Q: What surface of the target does the binder cover?

A: A short helix and the neighboring strand on an L-amino acid ligase C-terminal domain-containing protein from Pseudomonadota. The binder is a nanobody that meets this patch with its CDR2 and CDR3 loops. All structures and binding changes here are computed, not measured.

Q: These are the starting sequences, each numbered sequentially, without an antibody numbering scheme.

Target: MSITLEELILRHALNEPVALSASREGAGVMMIPIPRRGIYRGVRNLGSALEVPGITGIRITAQAGQIIAPPPDGASYLGFIFSLCANPAEAEMALRLAHTRLLFDIQPEYKVQESISEH

Binder: QVQLQESGGGLVQAGESLRLSCAASGGTFTDYNMGWFRQAPGKEREFVASIFSDGRPAYAMDFVKGRFTISRDNSKNTLYLQMNSLKPEDTAVYYCAAIPINEVFKSPKDWTYWGQGTQVTVSS

Co-folded model of the target and the binder:
């Protein structure tokens, strides 16, 4: 893959999750954005996302129990989606479609209450 | 780390069936998604099918859909490939592979652990 992790991190920080190959080949990668603050618990529909034509793989890097937040409060990501298609436009469309199929289980954080009990 | 050993390959005639097995040891089998790859002479290793750690099939290539069935028995730490209606073009070395449960890839370079392969030869 000709796309570097450094480029992906910069694009992610600029709210641009998709990077495409500099060549005319349709290779692409998405750094999966964090949609909301919370506790990451897992992901569903990896199989359905992989069935999108042109998708070559998915790697989830978030760990169950990890506290996550979108920029600017956080710089982390949930994982990567990879594509290889006939051209860059198809590669990008495949990444975005596969992303829409993934369902992330993110538990809201709870505010700490004062420990004053009433029986 | 997990170690993988394939078995069940051999010589069969076209139209016949064969069942491959892959025994896993040295790790926790349910920490891995499993897959089968194959490599025909003079060709690159290619993805055949994969299965999630919980036993749900993940993806299978069109050239084997309806003929090959991937399965796993987590109580025996074993992955299977049932190959029906075999054709001469299915002749290849078949490889068992493992990848962490949060990953699914079609390219061989992204898979972590590999067996040594078992030869399947289908005569016409």
């Amino acid at each position: 893959m000709s796309i570097t992790l450094e480029e992906l991190i910069l694009r992610h920080a600029l709210n641009e999750p998709v990077a495409l190959s500099a060549s005319r080949e349709g290779a692409g990668v998405m750094m999966i954005p964090i949609p909301r603050r919370g506790i990451y618990r897992g992901v569903r529909n990896l199989g359905s996302a992989l069935e999108v034509p042109g998708i070559t793989g998915i790697r989830i890097t978030a760990q169950a129990g990890q506290i996550i937040a979108p920029p600017p409060d956080g710089a982390s990501y949930l994982g990567f989606i990879f594509s290889l298609c006939a051209n860059p436009a198809e590669a990008e469309m495949a990444l975005r479609l596969a992303h829409t199929r993934l369902l992330f289980d993110i538990q809201p954080e709870y505010k700490v209450q004062e420990s004053i009990s009433e029986h | 780390q997990v170690q993988l050993q394939e078995s069940g390959g051999g010589l069969v005639q076209a139209g016949e069936s064969l069942r491959l097995s892959c025994a896993a040891s040295g790790g926790t089998f349910t920490d891995y998604n499993m897959g089968w790859f194959r490599q025909a002479p003079g060709k690159e290793r290619e993805f055949v099918a994969s299965i999630f750690s919980d036993g749900r099939p993940a993806y299978a290539m069109d050239f084997v859909k309806g003929r090959f069935t991937i399965s796993r028995d987590n109580s025996k730490n074993t992955l299977y490939l049932q190959m029906n209606s075999l054709k001469p073009e299915d002749t290849a070395v078949y490889y068992c592979a493992a990848i962490p449960i949060n990953e699914v890839f079609k390219s061989p370079k992204d898979w972590t652990y590999w067996g040594q392969g078992t030869q399947v030869t289908v005569s016409s």

The first mutant combines V104F and F105L in the binder's CDR3. V104 touches target L50 and pairs backbones with I58, while F105 lies against target G57, I58, R59 and F82. What happens?

A: Predicted binding is much weaker, and the start remains the running best. The mutant cannot be placed reliably. Crowding at 104 or losing the ring at 105 could be responsible.

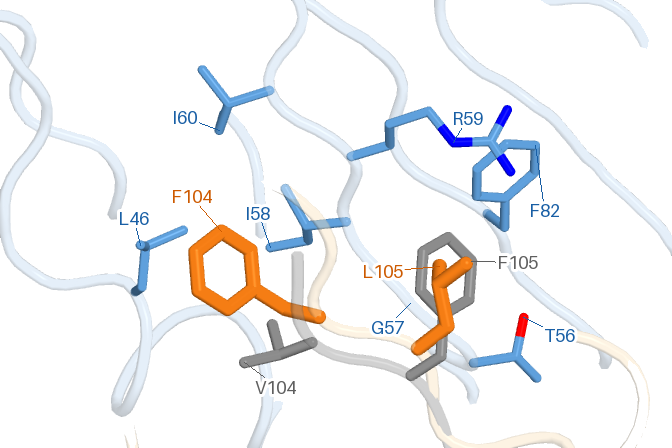
V104F and F105L near target L46, T56 to I60 and F82, with old side chains gray, new ones orange and target residues blue. Each close-up shows one of several predicted models, with close polar atoms joined by dashes; only those that persist from model to model count as bonds in the text.

Q: What about F52L in CDR2, where the ring rests on target L46 and G47?

A: Predicted affinity rises, and this becomes the running best. Leucine makes no lasting target contact here, so contacts do not explain the gain. Less bulk may suit the loop.

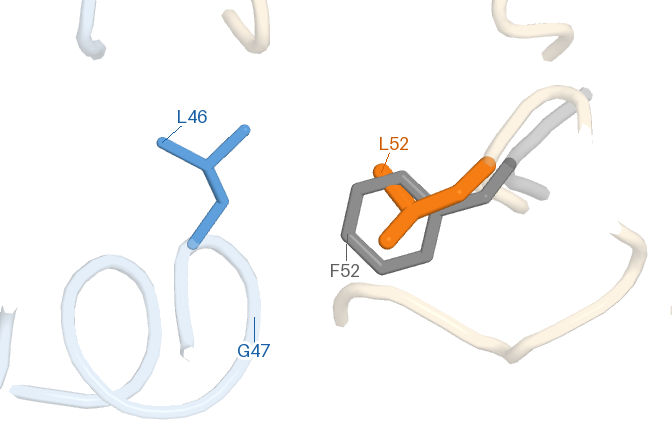
F52L beside target L46 and G47.

Q: Y59 in CDR2 touches target L50 and E51, and F105 covers the strand and F82. How do Y59I and F105L fare?

A: The modelled interaction gets far weaker, with no dependable binding arrangement. Both mutations remove an aromatic surface from the interface, and either could be costly.

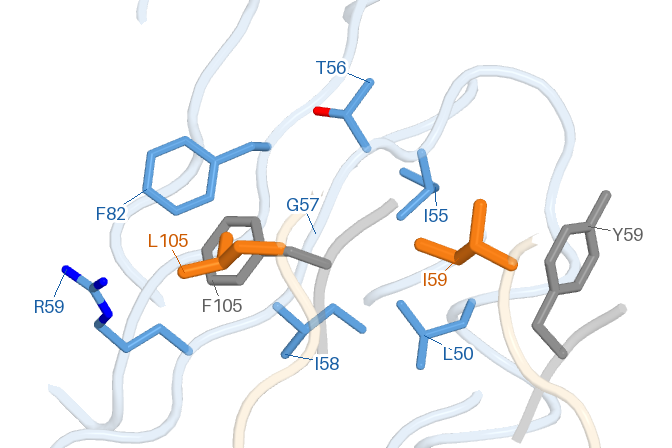
Y59I and F105L with target L50, I55 to R59 and F82.

Q: And F105M with K106R? Beside F105's patch, K106 touches target L50 and T56 and hydrogen-bonds to the backbones of L50, I55 and T56.

A: Predicted affinity falls sharply. Methionine reaches only G57 and F82, and arginine holds only T56. Binder Y59 leaves the helix, although binder D110 gains a salt bridge to target R59. Arginine's broader tip may fit poorly where lysine meets backbone oxygens, but its effect is not isolated.

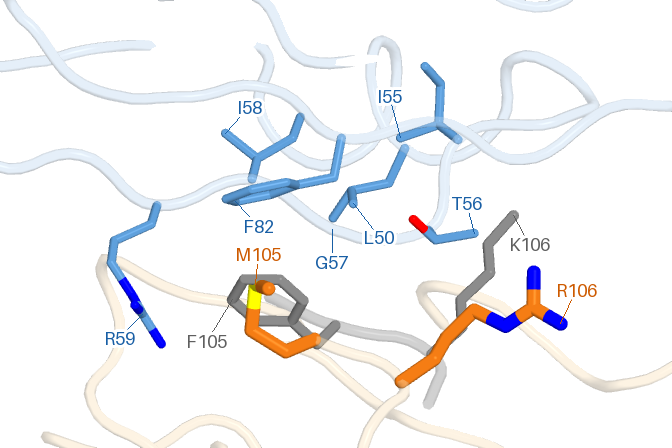
F105M and K106R with target L50, I55 to R59 and F82.

Q: Suppose F105L, on that same patch, comes with S107T, whose serine only grazes target T56?

A: The predicted effect is strongly negative, and the placement is uncertain. F105L has now fared badly with different partners, which suggests that leucine cannot stand in for the ring.

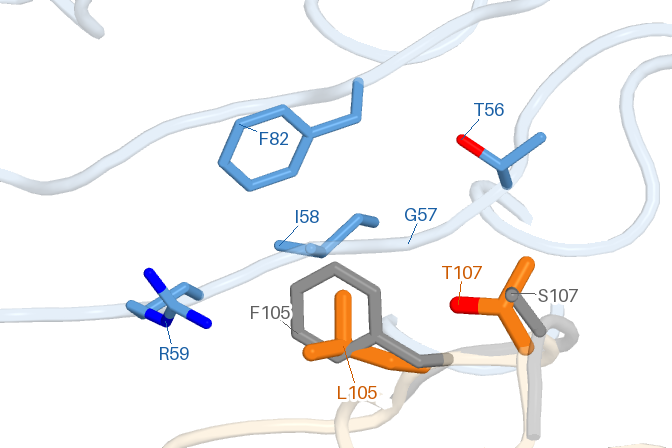
F105L and S107T near target T56 to R59 and F82.

Q: E103 in CDR3 forms a salt bridge with target R59, which F105 also touches. What do E103L and F105M do?

A: Predicted binding is weaker. L103 still touches R59 but cannot pair with its charge, and M105 again reaches only G57 and F82. Binder N102 and V104 lose contact surface on the strand. A new salt bridge from binder K65 to target E51 apparently does not compensate.

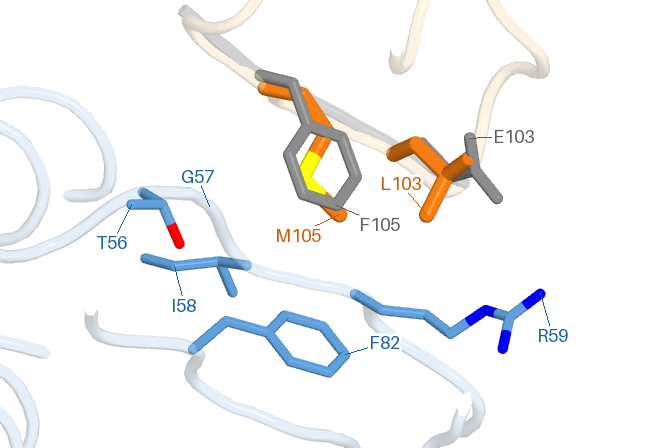
E103L and F105M near target T56 to R59 and F82, with the old binder laid onto the new pose.

Q: In CDR2, R56 has no persistent target contact and A58 brushes target G47 and E51. What follows from R56E and A58S?

A: The modelled interaction gets stronger, and both mutations join the running best. E56 lies against target N45 and G47 and hydrogen-bonds to the backbones of G47 and S48. S58 bonds to the G47 backbone and touches E51. Glutamate probably suits the start of this helix, where exposed backbone NH groups welcome a negative charge, though the credit may be shared.

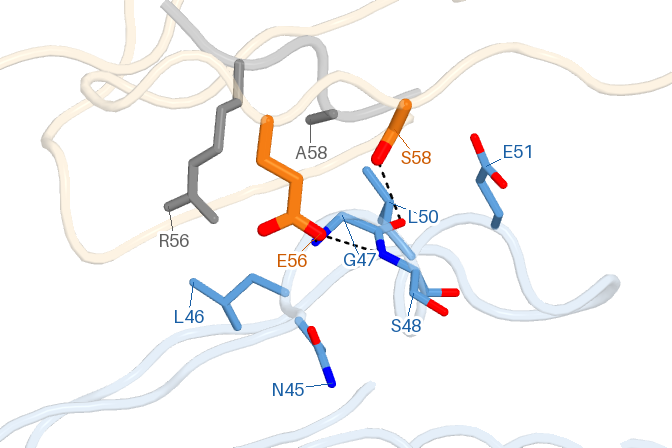
R56E and A58S beside target N45 to S48, L50 and E51.

Q: Next come I101S and F105Y in CDR3. I101 makes no regular target contact, while F105 spans target G57 to R59 and F82.

A: Predicted affinity is higher, making this the running best. S101 also stays clear, and Y105 touches just G57 and F82. Binder S58 gains contact with target L50, and K106 with T56. The loop may settle better with a ring retained, but neither mutation can be credited alone.

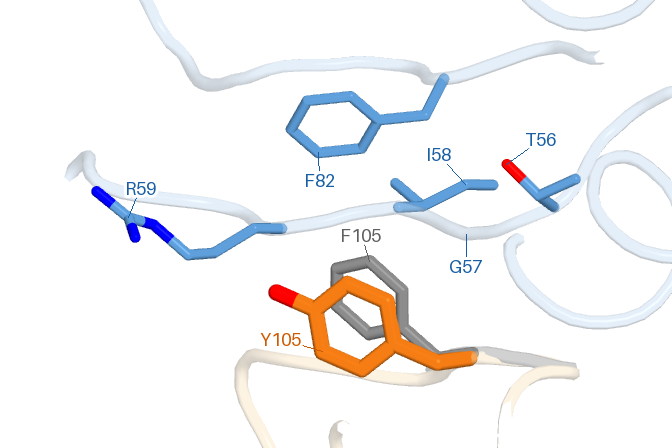
F105Y against target T56 to R59 and F82.

Q: D110 in CDR3 does not consistently reach the target. What about D110F?

A: Predicted binding is about the same, so the running best stands. The ring touches target I9, outside the main patch, apparently for little net benefit.

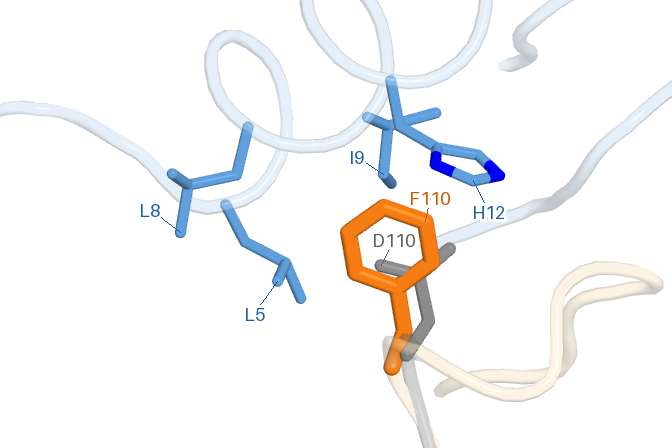
D110F near target L5, L8, I9 and H12, with the old binder laid onto the new pose.

Q: Binder S50 skims target L50, and V104 sits against it while pairing with I58. How do S50G and V104I do?

A: Predicted affinity is far lower. G50 loses contact, while I104 keeps valine's partners. Binder Y59 moves against the helix, and E56 loses its hold on N45 and G47. Extra bulk at 104 or a looser CDR2 might shift the fit.

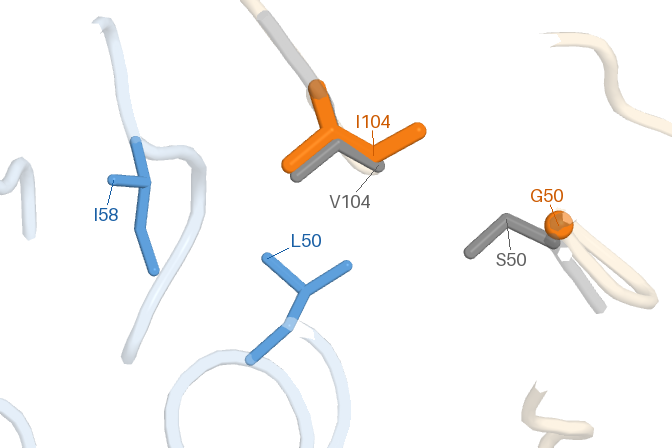
S50G and V104I with target L50 and I58.

Q: And P57V with Y105F? Binder P57 lightly touches target G47 and E51, and Y105 rests on G57 and F82.

A: The predicted effect is roughly neutral, and neither is kept. V57 remains marginal. F105 regains target R59, as does E103's salt bridge, while E56 and K106 lose some contacts. Either ring seems acceptable at 105.

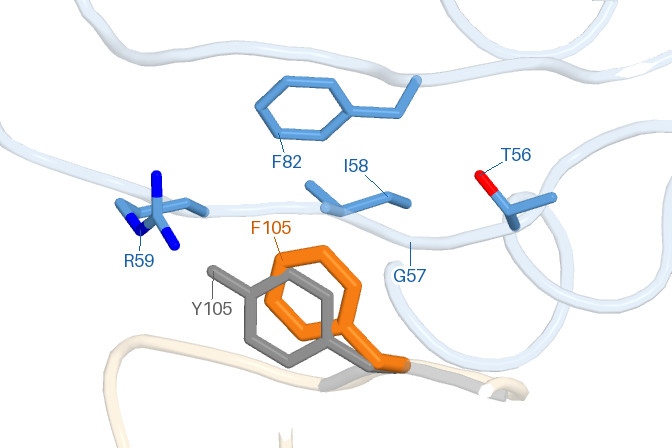
Y105F against target T56 to R59 and F82.

Q: What does K109R do, at a CDR3 position with no sustained target contact?

A: Predicted affinity holds about level, and lysine stays. Arginine keeps the charge and does not engage the target either.

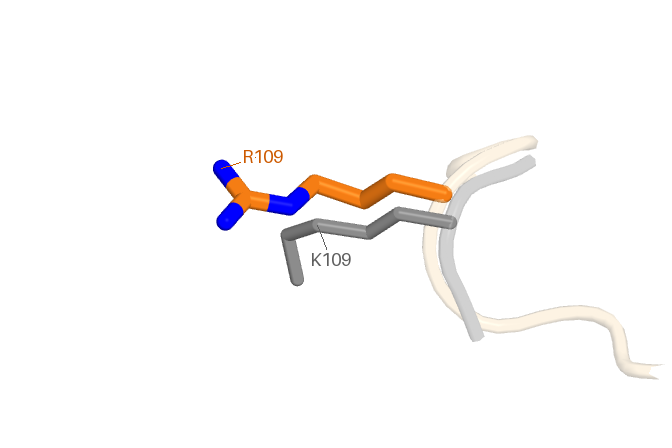
K109R, with no target residue close enough to be drawn.

Q: Consider S50D with K106Y. Binder S50 is at the fringe of target L50, and K106 touches and hydrogen-bonds to L50, I55 and T56.

A: The modelled interaction gets much weaker, and no reliable placement emerges. Tyrosine lacks lysine's charged hydrogen-bond donor, and aspartate brings charge near a leucine. Either could disrupt the fit.

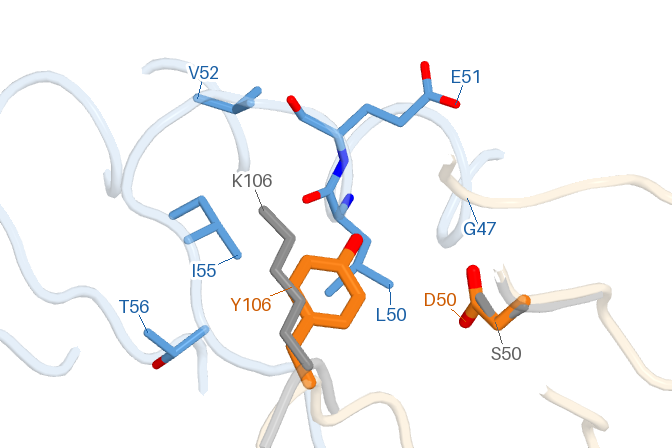
S50D and K106Y near target G47, L50 to V52, I55 and T56, with the mutant laid onto the earlier design's pose.

Q: In the running best, E56 bonds to the target backbone from N45 to S48, and S58 to that of G47. What about E56I with S58A?

A: Predicted affinity falls. I56 loses contact, and A58 merely grazes G47 and E51. Neither side chain can hydrogen-bond, which supports the value of polar groups here.

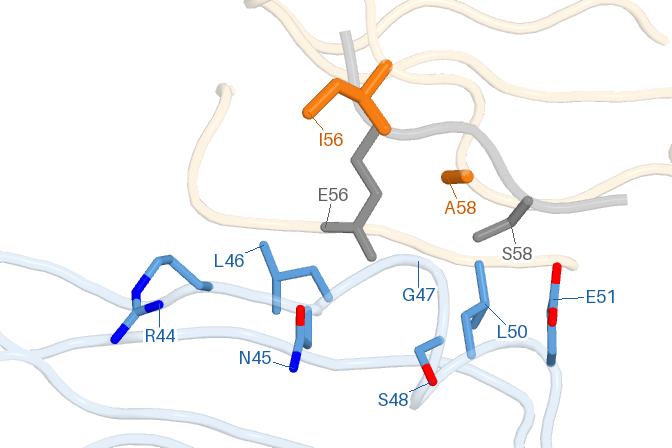
E56I and S58A beside target R44 to S48, L50 and E51.

Q: How about S58R with V104I? S58 meets target G47 and L50, and V104 meets L50 and I58.

A: Predicted binding is much weaker. R58 only brushes E51, I104 keeps its partners, and E56 again loses N45 and G47. Arginine may be too large, but the same E56 losses accompanied V104I earlier, so isoleucine is also suspect.

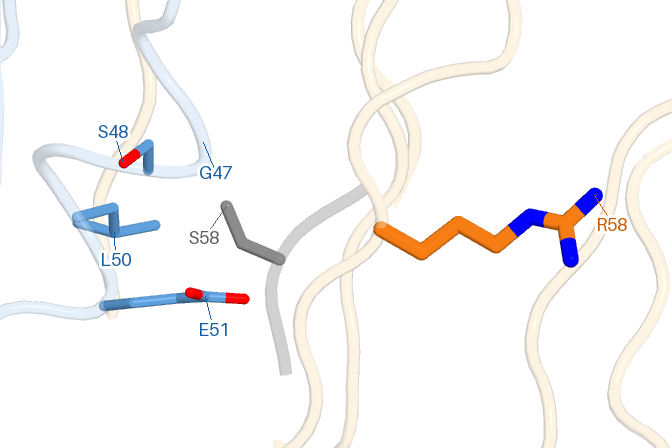
S58R near target G47, S48, L50 and E51.

Q: Y105 lies on target G57 and F82, and K106 bonds to L50, I55 and T56. What happens with Y105L and K106L?

A: The predicted effect is heavily negative, with no trustworthy arrangement of the complex. Removing the ring and the amino group together probably undermines CDR3's grip.

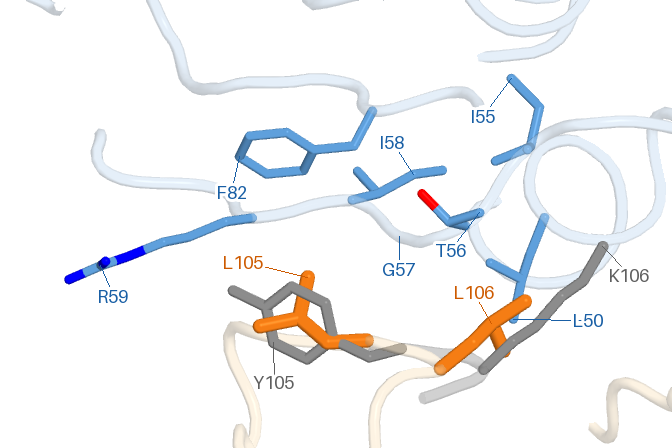
Y105L and K106L with target L50, I55 to R59 and F82.

Q: Binder L52 now touches target L46, and E56 bonds around the start of the helix. What do L52F and E56F give?

A: Predicted affinity is lower. F52 touches L46 and G47, and F56 touches G47 and S48, but glutamate's hydrogen bonds are gone. That loss likely matters, and phenylalanine at 52 was already less favorable than leucine.

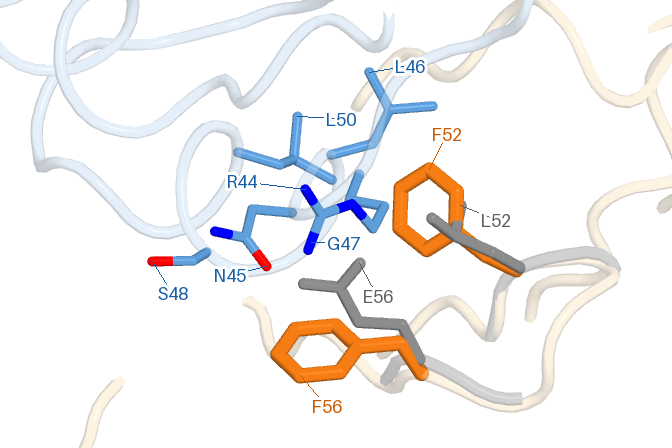
L52F and E56F beside target R44 to S48 and L50.

Q: And L52A, shortening the side chain that meets target L46?

A: Predicted binding is essentially unchanged, so leucine stays. Alanine loses L46, and binder K106 loses some contact with T56. The L46 contact therefore seems dispensable.

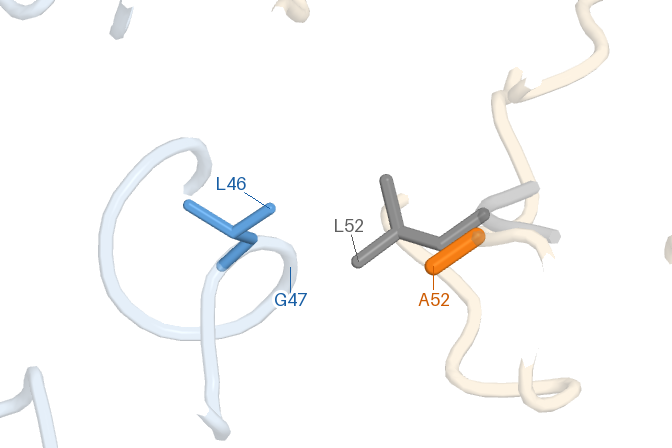
L52A beside target L46 and G47.

Q: Which design is best overall?

A: The one carrying F52L, R56E, A58S, I101S and F105Y. Its predicted binding is far stronger than the start's, and its interface is modelled with confidence.

Final binder: QVQLQESGGGLVQAGESLRLSCAASGGTFTDYNMGWFRQAPGKEREFVASILSDGEPSYAMDFVKGRFTISRDNSKNTLYLQMNSLKPEDTAVYYCAAIPSNEVYKSPKDWTYWGQGTQVTVSS

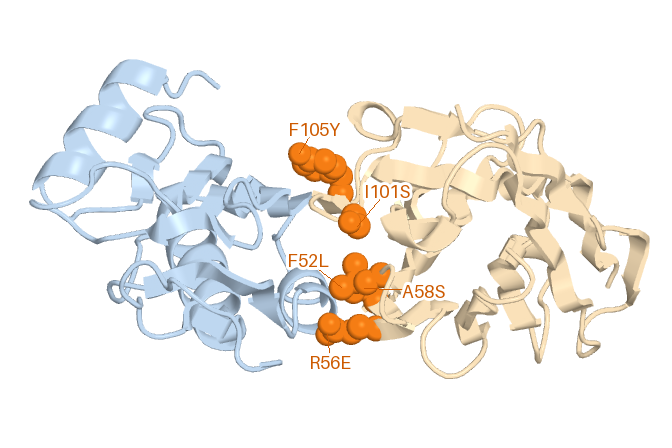
The whole final complex, with the target pale blue, the binder pale orange and side chains that differ from the start as orange spheres.

Q: What does this target want from a binder?

A: Along the target strand, the predictions favor backbone pairing from binder N102, V104 and K106 to I60, I58 and T56. They favor a compact valine at 104 against target L50, tyrosine or phenylalanine at 105 over G57 and F82, and lysine at 106 to reach the backbone of L50 and I55. At the helix, they favor glutamate at binder 56 and a small polar serine at 58, with Y59 retained beside target E51 and leucine or alanine at 52.

They disfavor phenylalanine at 52, nonpolar residues at 56, aliphatic replacements at 105, larger residues at 104 and replacing K106. Apart from the comparison at 52, these warnings come from paired mutations, so each position's share remains uncertain.